# A minibinder against a DinB-like protein

The surface that this binder covered was a patchwork of loops, helix faces and short strands, with acidic side chains, a protruding lysine and a hydrophobic patch. It belonged to a DinB-like domain-containing protein from an unclassified member of the Planctomycetota.

The target sequence: MNPDLLIGRLAVFAPCLRQLLEELDPQDARWRPPDGGWSMLEIVCHLADEEREDFRGRLEFVLGGRQGELAPIDPLGWIESRGYNELDFSRSLERFCLERRRTVGWLRSLKRPDWKATIEHPKLGPISAGDLLASLAAHDALHMRQISSRFHALALRDAPGFSVAYAGAW

The starting binder, a helical protein of 73 residues: MTREDLERAIREVAEAEKRNGGRITPEVREAFRAAKEIMRALGLTLQNAYKAFRKVFPDPQDASELVRALLLS

All structures and binding effects here were computed, not measured, and they may be mistaken. Each variant was made from the best design up to that point, called the parent, and compared with it.

## Helix 3 and the target's Asp74 to Glu80 stretch

We began on the binder's third helix, with tyrosine 50 to leucine. The tyrosine had hydrogen-bonded to the target's Asp74 and lain against Asp74, Leu76 and Gly77. The predicted interaction with the target suffered badly. No reliable bound arrangement emerged, which suggested that a hydrophobic side chain without the ring and hydroxyl was not enough here.

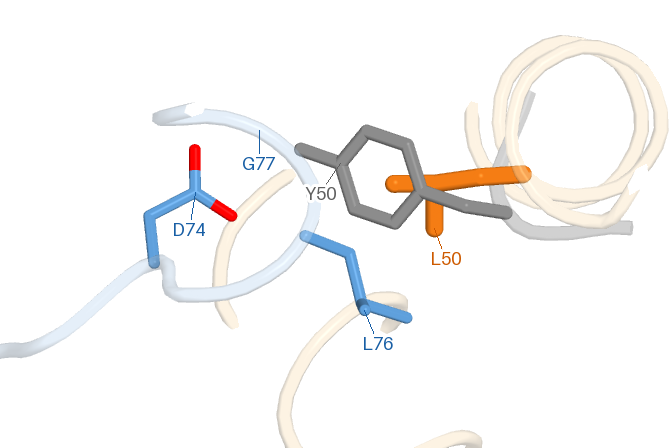
Tyrosine 50 to leucine beside target Asp74, Leu76 and Gly77, with the old side chain gray, the new one orange and target residues blue. Dashes in these pictures mark polar contacts in a single prediction; only those that persist from model to model count as bonds in the text.

The next variant combined tyrosine 50 to lysine with lysine 51 to tyrosine, exchanging the residue on target Asp74 with one that had formed a salt bridge to target Glu80. Its affinity was estimated to be far below the parent's. Again the binder could not be placed with confidence. The same two side chains were apparently no use in reverse order, although the blame could not be divided between them.

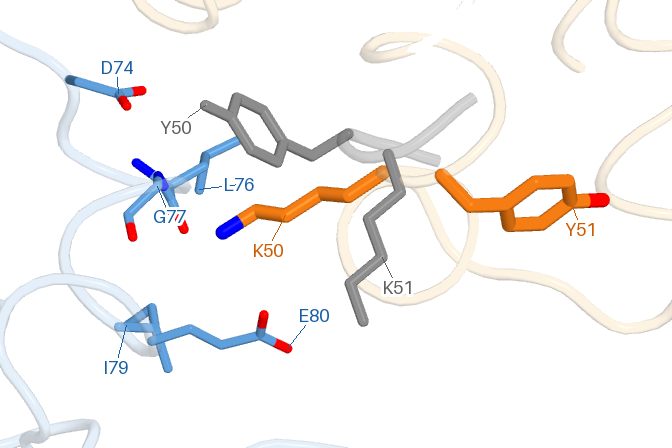
Tyrosine 50 to lysine and lysine 51 to tyrosine, laid onto the parent's pose near target Asp74, Leu76 and Glu80.

## Helix 4 and its surroundings

Then came glutamate 17 to aspartate together with glutamate 65 to aspartate. The binder's Glu17, on helix 1, had paired with target Lys123, while Glu65, on helix 4, had a salt bridge to target Arg58 and a hydrogen bond to His121. This variant was expected to bind about as well as the parent, which stayed in place. Asp17 kept its salt bridge, and Asp65 rested on target Pro122 and Lys123 instead. The binder's Ser64 lost some packing, but its Gly22 and Arg54 picked up polar contacts with target Lys123 and Asp74, so gains and losses may have cancelled.

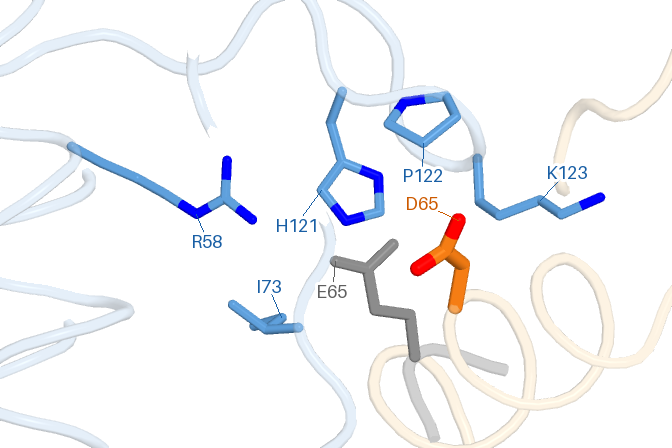
Glutamate 65 to aspartate among target Arg58, His121, Pro122 and Lys123.

Serine 64 to asparagine was paired with arginine 68 to glycine. On helix 4, the serine had hydrogen-bonded to target Asp74 and the Leu76 backbone, and the arginine had formed salt bridges with target Glu50 and Asp54. The predicted outcome was a loss of affinity. Asn64 preserved the serine's bonds, whereas Gly68 only grazed target Leu76, and several contacts elsewhere disappeared. Losing the salt bridges was a plausible cause, as was putting a flexible glycine in a helix, but neither mutation was tested alone.

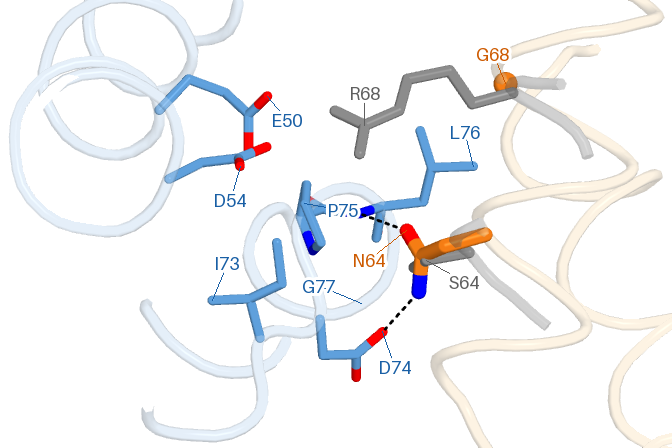
Serine 64 to asparagine and arginine 68 to glycine near target Glu50, Asp54, Asp74 and Leu76.

Another pair was leucine 46 to phenylalanine and arginine 68 to histidine. The leucine, on helix 3, had sat against target Trp38 and Leu76, while the arginine engaged the target's Glu50 and Asp54. Per the model, these mutations probably lowered affinity sharply, and they left no trustworthy pose. Histidine is shorter than arginine and mostly uncharged, and phenylalanine is bulkier than leucine, so either could have been responsible.

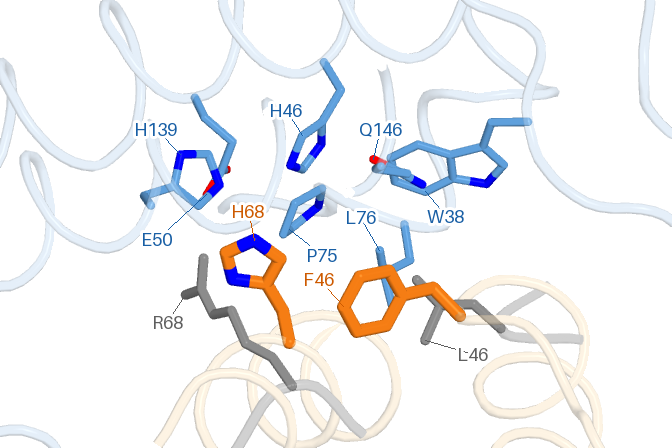
Arginine 68 to histidine and leucine 46 to phenylalanine near target Trp38, Glu50 and Leu76.

Leucine 66 to isoleucine changed a helix 4 residue that had leaned on target Lys123. The interaction was predicted to suffer. Isoleucine still touched that lysine, so the contacts did not explain the result. Branching next to the backbone may have suited the helix less well.

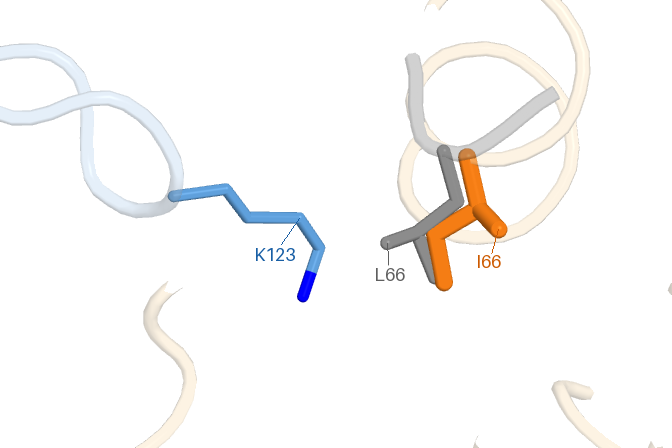
Leucine 66 to isoleucine beside target Lys123.

## The rims of the interface

Back on helix 3, we had glutamine 47 to glutamate with lysine 51 to alanine. The glutamine had hydrogen-bonded to target Trp38 and the Leu76 backbone and touched Ile79, and the lysine had paired with Glu80. The estimated affinity fell far below the parent's. Glu47 merely packed against Trp38, Ala51 made no lasting contact, and the binder's Tyr50 and Pro60 let go of target Asp74. Together the mutations made the helix more negative beside an acidic stretch of the target, which may have displaced it.

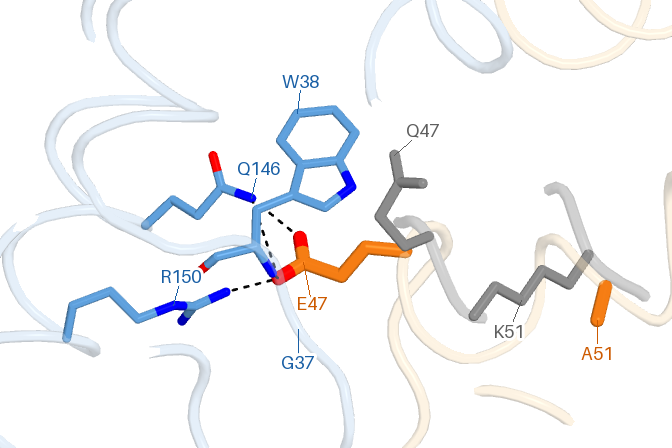
Glutamine 47 to glutamate and lysine 51 to alanine, with the parent laid onto the new pose near target Gly37, Trp38, Gln146 and Arg150.

Leucine 66 to valine returned to the binder residue that rested on target Lys123. The model left this variant less able to bind. Valine hardly reached the lysine, and the binder's Tyr50, Pro60 and Gln61 lost contacts around target Ile73 and Asp74. Since isoleucine shared valine's early branching, leucine's shape probably mattered as well as its size.

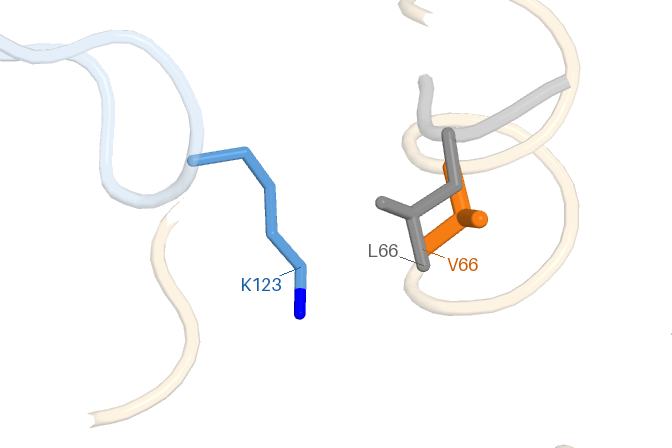
Leucine 66 to valine beside target Lys123.

Arginine 23 to lysine lay in the binder's first loop. The arginine had formed a salt bridge with target Glu120, hydrogen-bonded to the Pro122 backbone and packed against Lys123. Here the prediction was a loss of affinity. Lysine kept only the salt bridge, suggesting that arginine's broad, flat end group offered something beyond its charge.

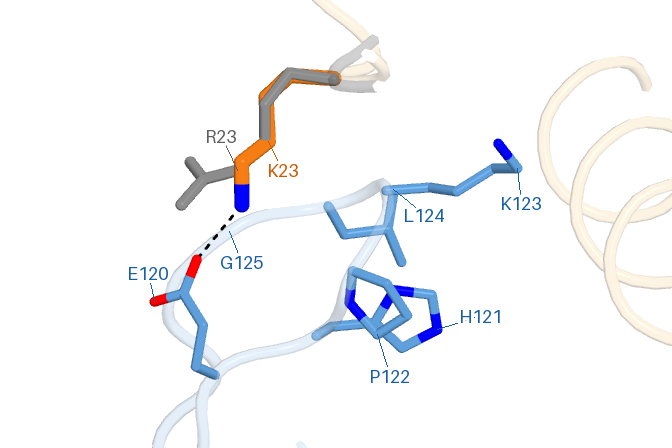
Arginine 23 to lysine along target Glu120, Pro122 and Lys123.

Glutamine 47 to methionine replaced the binder's amide that had bonded to target Trp38 and Leu76 and touched Ile79. According to the model, it probably did not alter affinity, and the parent was retained. Methionine kept only the packing on Ile79. The hydrogen bonds thus seemed dispensable, at least with an uncharged side chain of similar length.

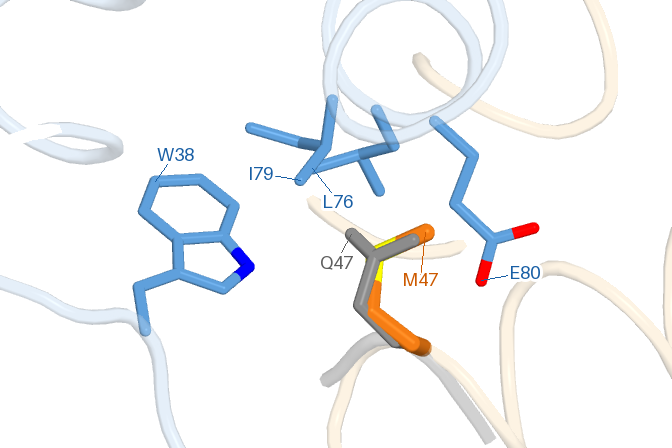
Glutamine 47 to methionine near target Trp38, Leu76 and Ile79.

Threonine 45 to lysine altered the loop just before helix 3, where the threonine had nestled against target Gly36. The computed interaction suffered greatly. The lysine did form a salt bridge with target Asp35, while the binder's Arg23 lost its bond to the target's Pro122 backbone. Those changes hardly accounted for so large a drop. A threonine in such a place often caps the start of a helix, and that support may have been lost.

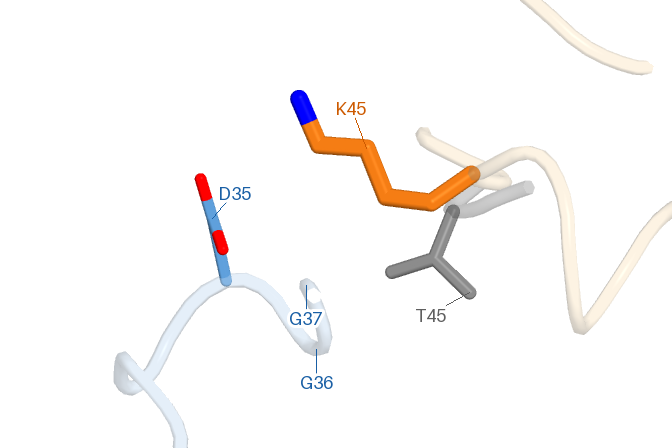
Threonine 45 to lysine beside target Asp35, Gly36 and Gly37.

Valine 56 to tyrosine came with glutamine 61 to alanine. The valine, on helix 3, had no persistent target contact, and the glutamine, on helix 4, had packed against target Ile73 and hydrogen-bonded to its backbone. Affinity was estimated to be lower than the parent's. Tyr56 stayed clear of the target, Ala61 only brushed it, and the binder's Tyr50 and Pro60 no longer packed on target Asp74. The missing glutamine was the more visible explanation, though the bulky tyrosine could have disturbed the binder's own fold.

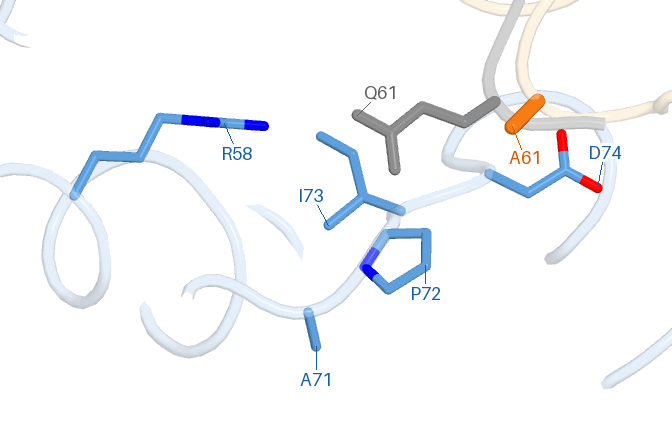
Glutamine 61 to alanine near target Pro72, Ile73 and Asp74.

## Along helix 3

The next variant joined leucine 46 to phenylalanine with glutamine 47 to glutamate. Both original residues had contacted target Trp38 and Leu76. The pair was predicted to leave the binder much less able to bind. Phe46 kept the leucine's partners, and Glu47 found new ones, including target Gln146 and Arg150. However, the binder's Thr45 left target Gly36, and its Tyr50 left Asp74. Tyr50 had done the same in the other Glu47 variant, hinting that the glutamate favored a shifted, poorer pose, though it was never tested by itself.

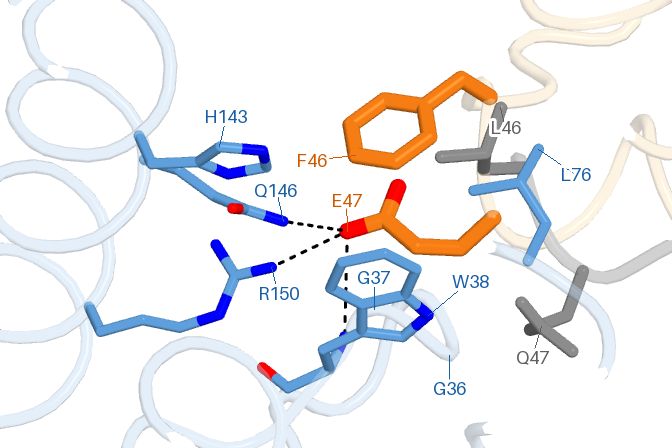
Glutamine 47 to glutamate and leucine 46 to phenylalanine near target Trp38, Leu76, Gln146 and Arg150.

Tyrosine 50 to glutamine revisited the binder's ring that lay over target Asp74, Leu76 and Gly77. The predicted outcome was a large loss of affinity, with no dependable pose. Glutamine can donate a hydrogen bond and leucine can pack, but the site appeared to need tyrosine's combination of the two.

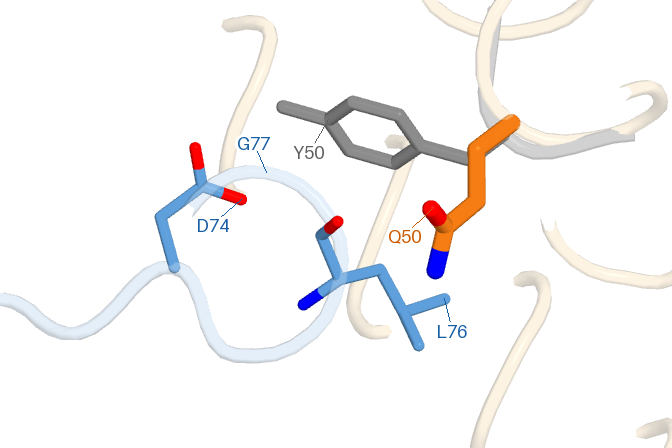
Tyrosine 50 to glutamine, laid onto the parent's pose beside target Asp74, Leu76 and Gly77.

Asparagine 48 to glutamate changed a helix 3 residue that had made no stable contact with the target. Per the model, it probably boosted affinity, and this variant became the parent. The glutamate made no stable contact either, so the interface offered no explanation. Glutamate favors helices more than asparagine does, particularly in the first turn, and it may have steadied this one.

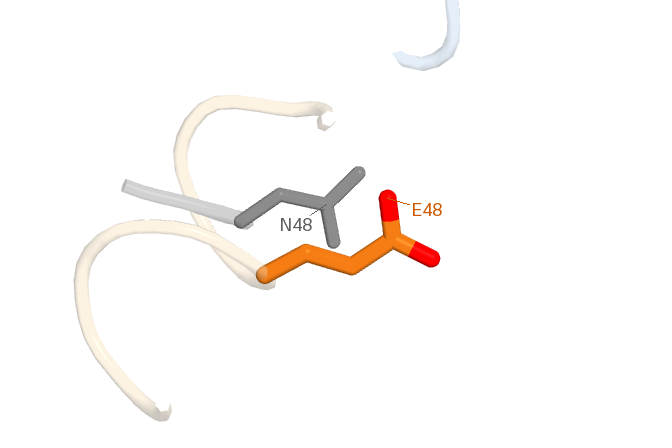
Asparagine 48 to glutamate, with no target residue close enough to be drawn.

## The first loop and the helical faces

With Glu48 carried forward, we came to arginine 23 to histidine and isoleucine 24 to glutamate. In this parent, the arginine had paired with target Glu120 and packed on Lys123 and Gly125. The isoleucine had also packed on Lys123, and their backbones shared a hydrogen bond. The modelled interaction suffered severely, and no convincing pose remained. The loop had given up both a positive charge and a hydrophobic side chain, and either might have mattered.

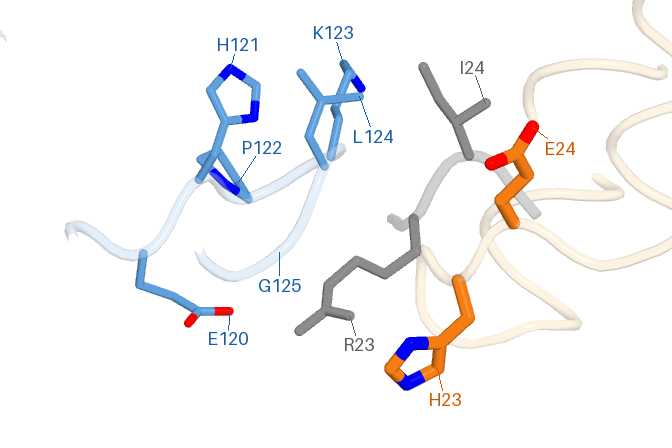
Arginine 23 to histidine and isoleucine 24 to glutamate, laid onto the parent's pose near target Glu120, Lys123 and Gly125.

Glutamine 47 to methionine was then made on the new parent, where the glutamine still contacted target Trp38, Leu76 and Ile79. Its estimated affinity was close to the parent's, and it was not kept. As before, methionine touched only Ile79, supporting the inference that this position could do without its hydrogen bonds.

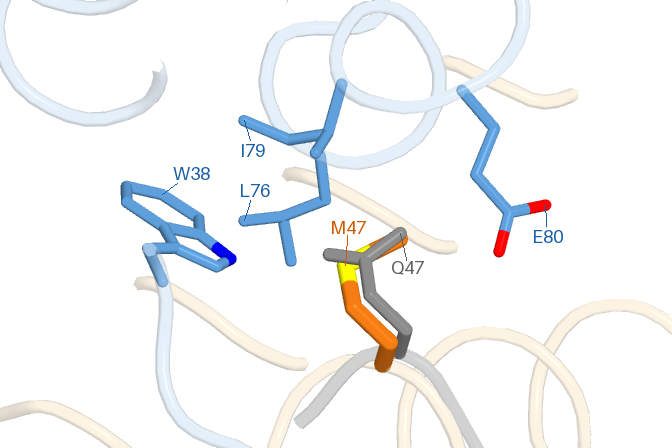
Glutamine 47 to methionine near target Trp38, Leu76, Ile79 and Glu80.

Leucine 46 to isoleucine was combined with glutamate 65 to aspartate. The leucine had packed against target Trp38 and Leu76, and in this parent the glutamate had only a hydrogen bond to target His121. The variant was expected to be better able to bind, and both mutations were kept. Ile46 touched Leu76 alone, while Asp65 settled against His121 and Lys123. A closer fit was possible, but the contacts did not clearly explain the gain. Asp65 had earlier appeared in a neutral pair on a different parent, so neither mutation could take the credit.

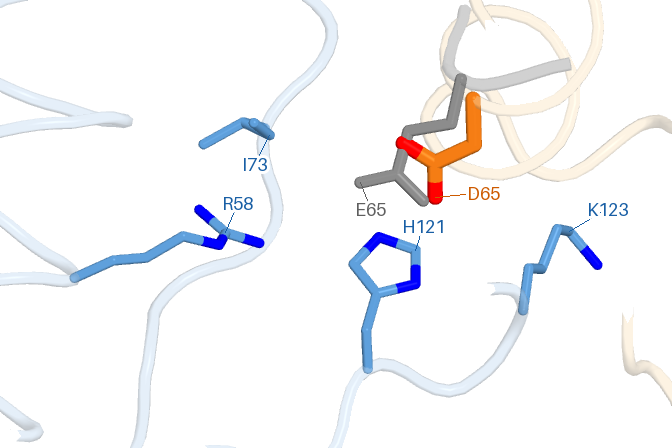
Glutamate 65 to aspartate near target Arg58, His121 and Lys123.

## What this target wants

The best design carried leucine 46 to isoleucine, asparagine 48 to glutamate and glutamate 65 to aspartate. It was predicted to bind far better than the starting binder, with a confidently modelled interface.

Its sequence: MTREDLERAIREVAEAEKRNGGRITPEVREAFRAAKEIMRALGLTIQEAYKAFRKVFPDPQDASDLVRALLLS

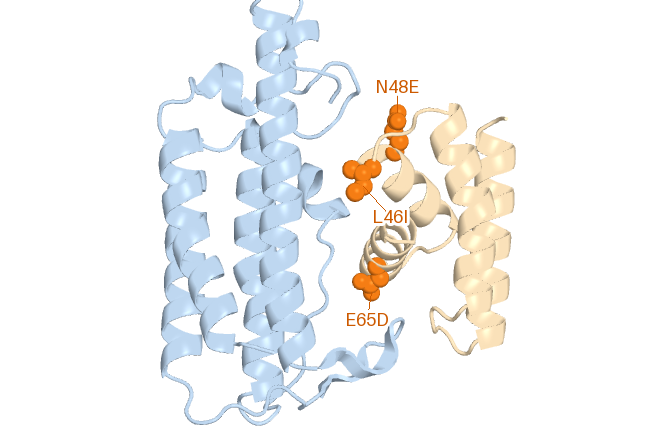
The final complex, with the target pale blue, the binder pale orange and the side chains that differ from the start as orange spheres.

The predictions favored a firm hold on the target's Asp74 and Leu76. The clearest need was tyrosine at binder position 50, supported by Pro60, Gln61, Ser64 and Val67, with an aliphatic residue at 46 and an uncharged glutamine or methionine at 47. Around target Lys123, they favored the binder's Arg23 and Leu66 even over close relatives, alongside Ile24 and acidic residues at 17, 62 and 65. Positive side chains at 51 and 68 complemented the target's Glu80, Glu50 and Asp54, although the evidence for them came only from paired mutations.

The predictions argued against replacing the binder's Tyr50, putting lysine in place of Thr45 or using isoleucine or valine at 66, and less certainly against glutamate at 47 or phenylalanine at 46. They did not reliably reward a new salt bridge, and they favored glutamate at 48, where the binder had no steady contact with the target at all.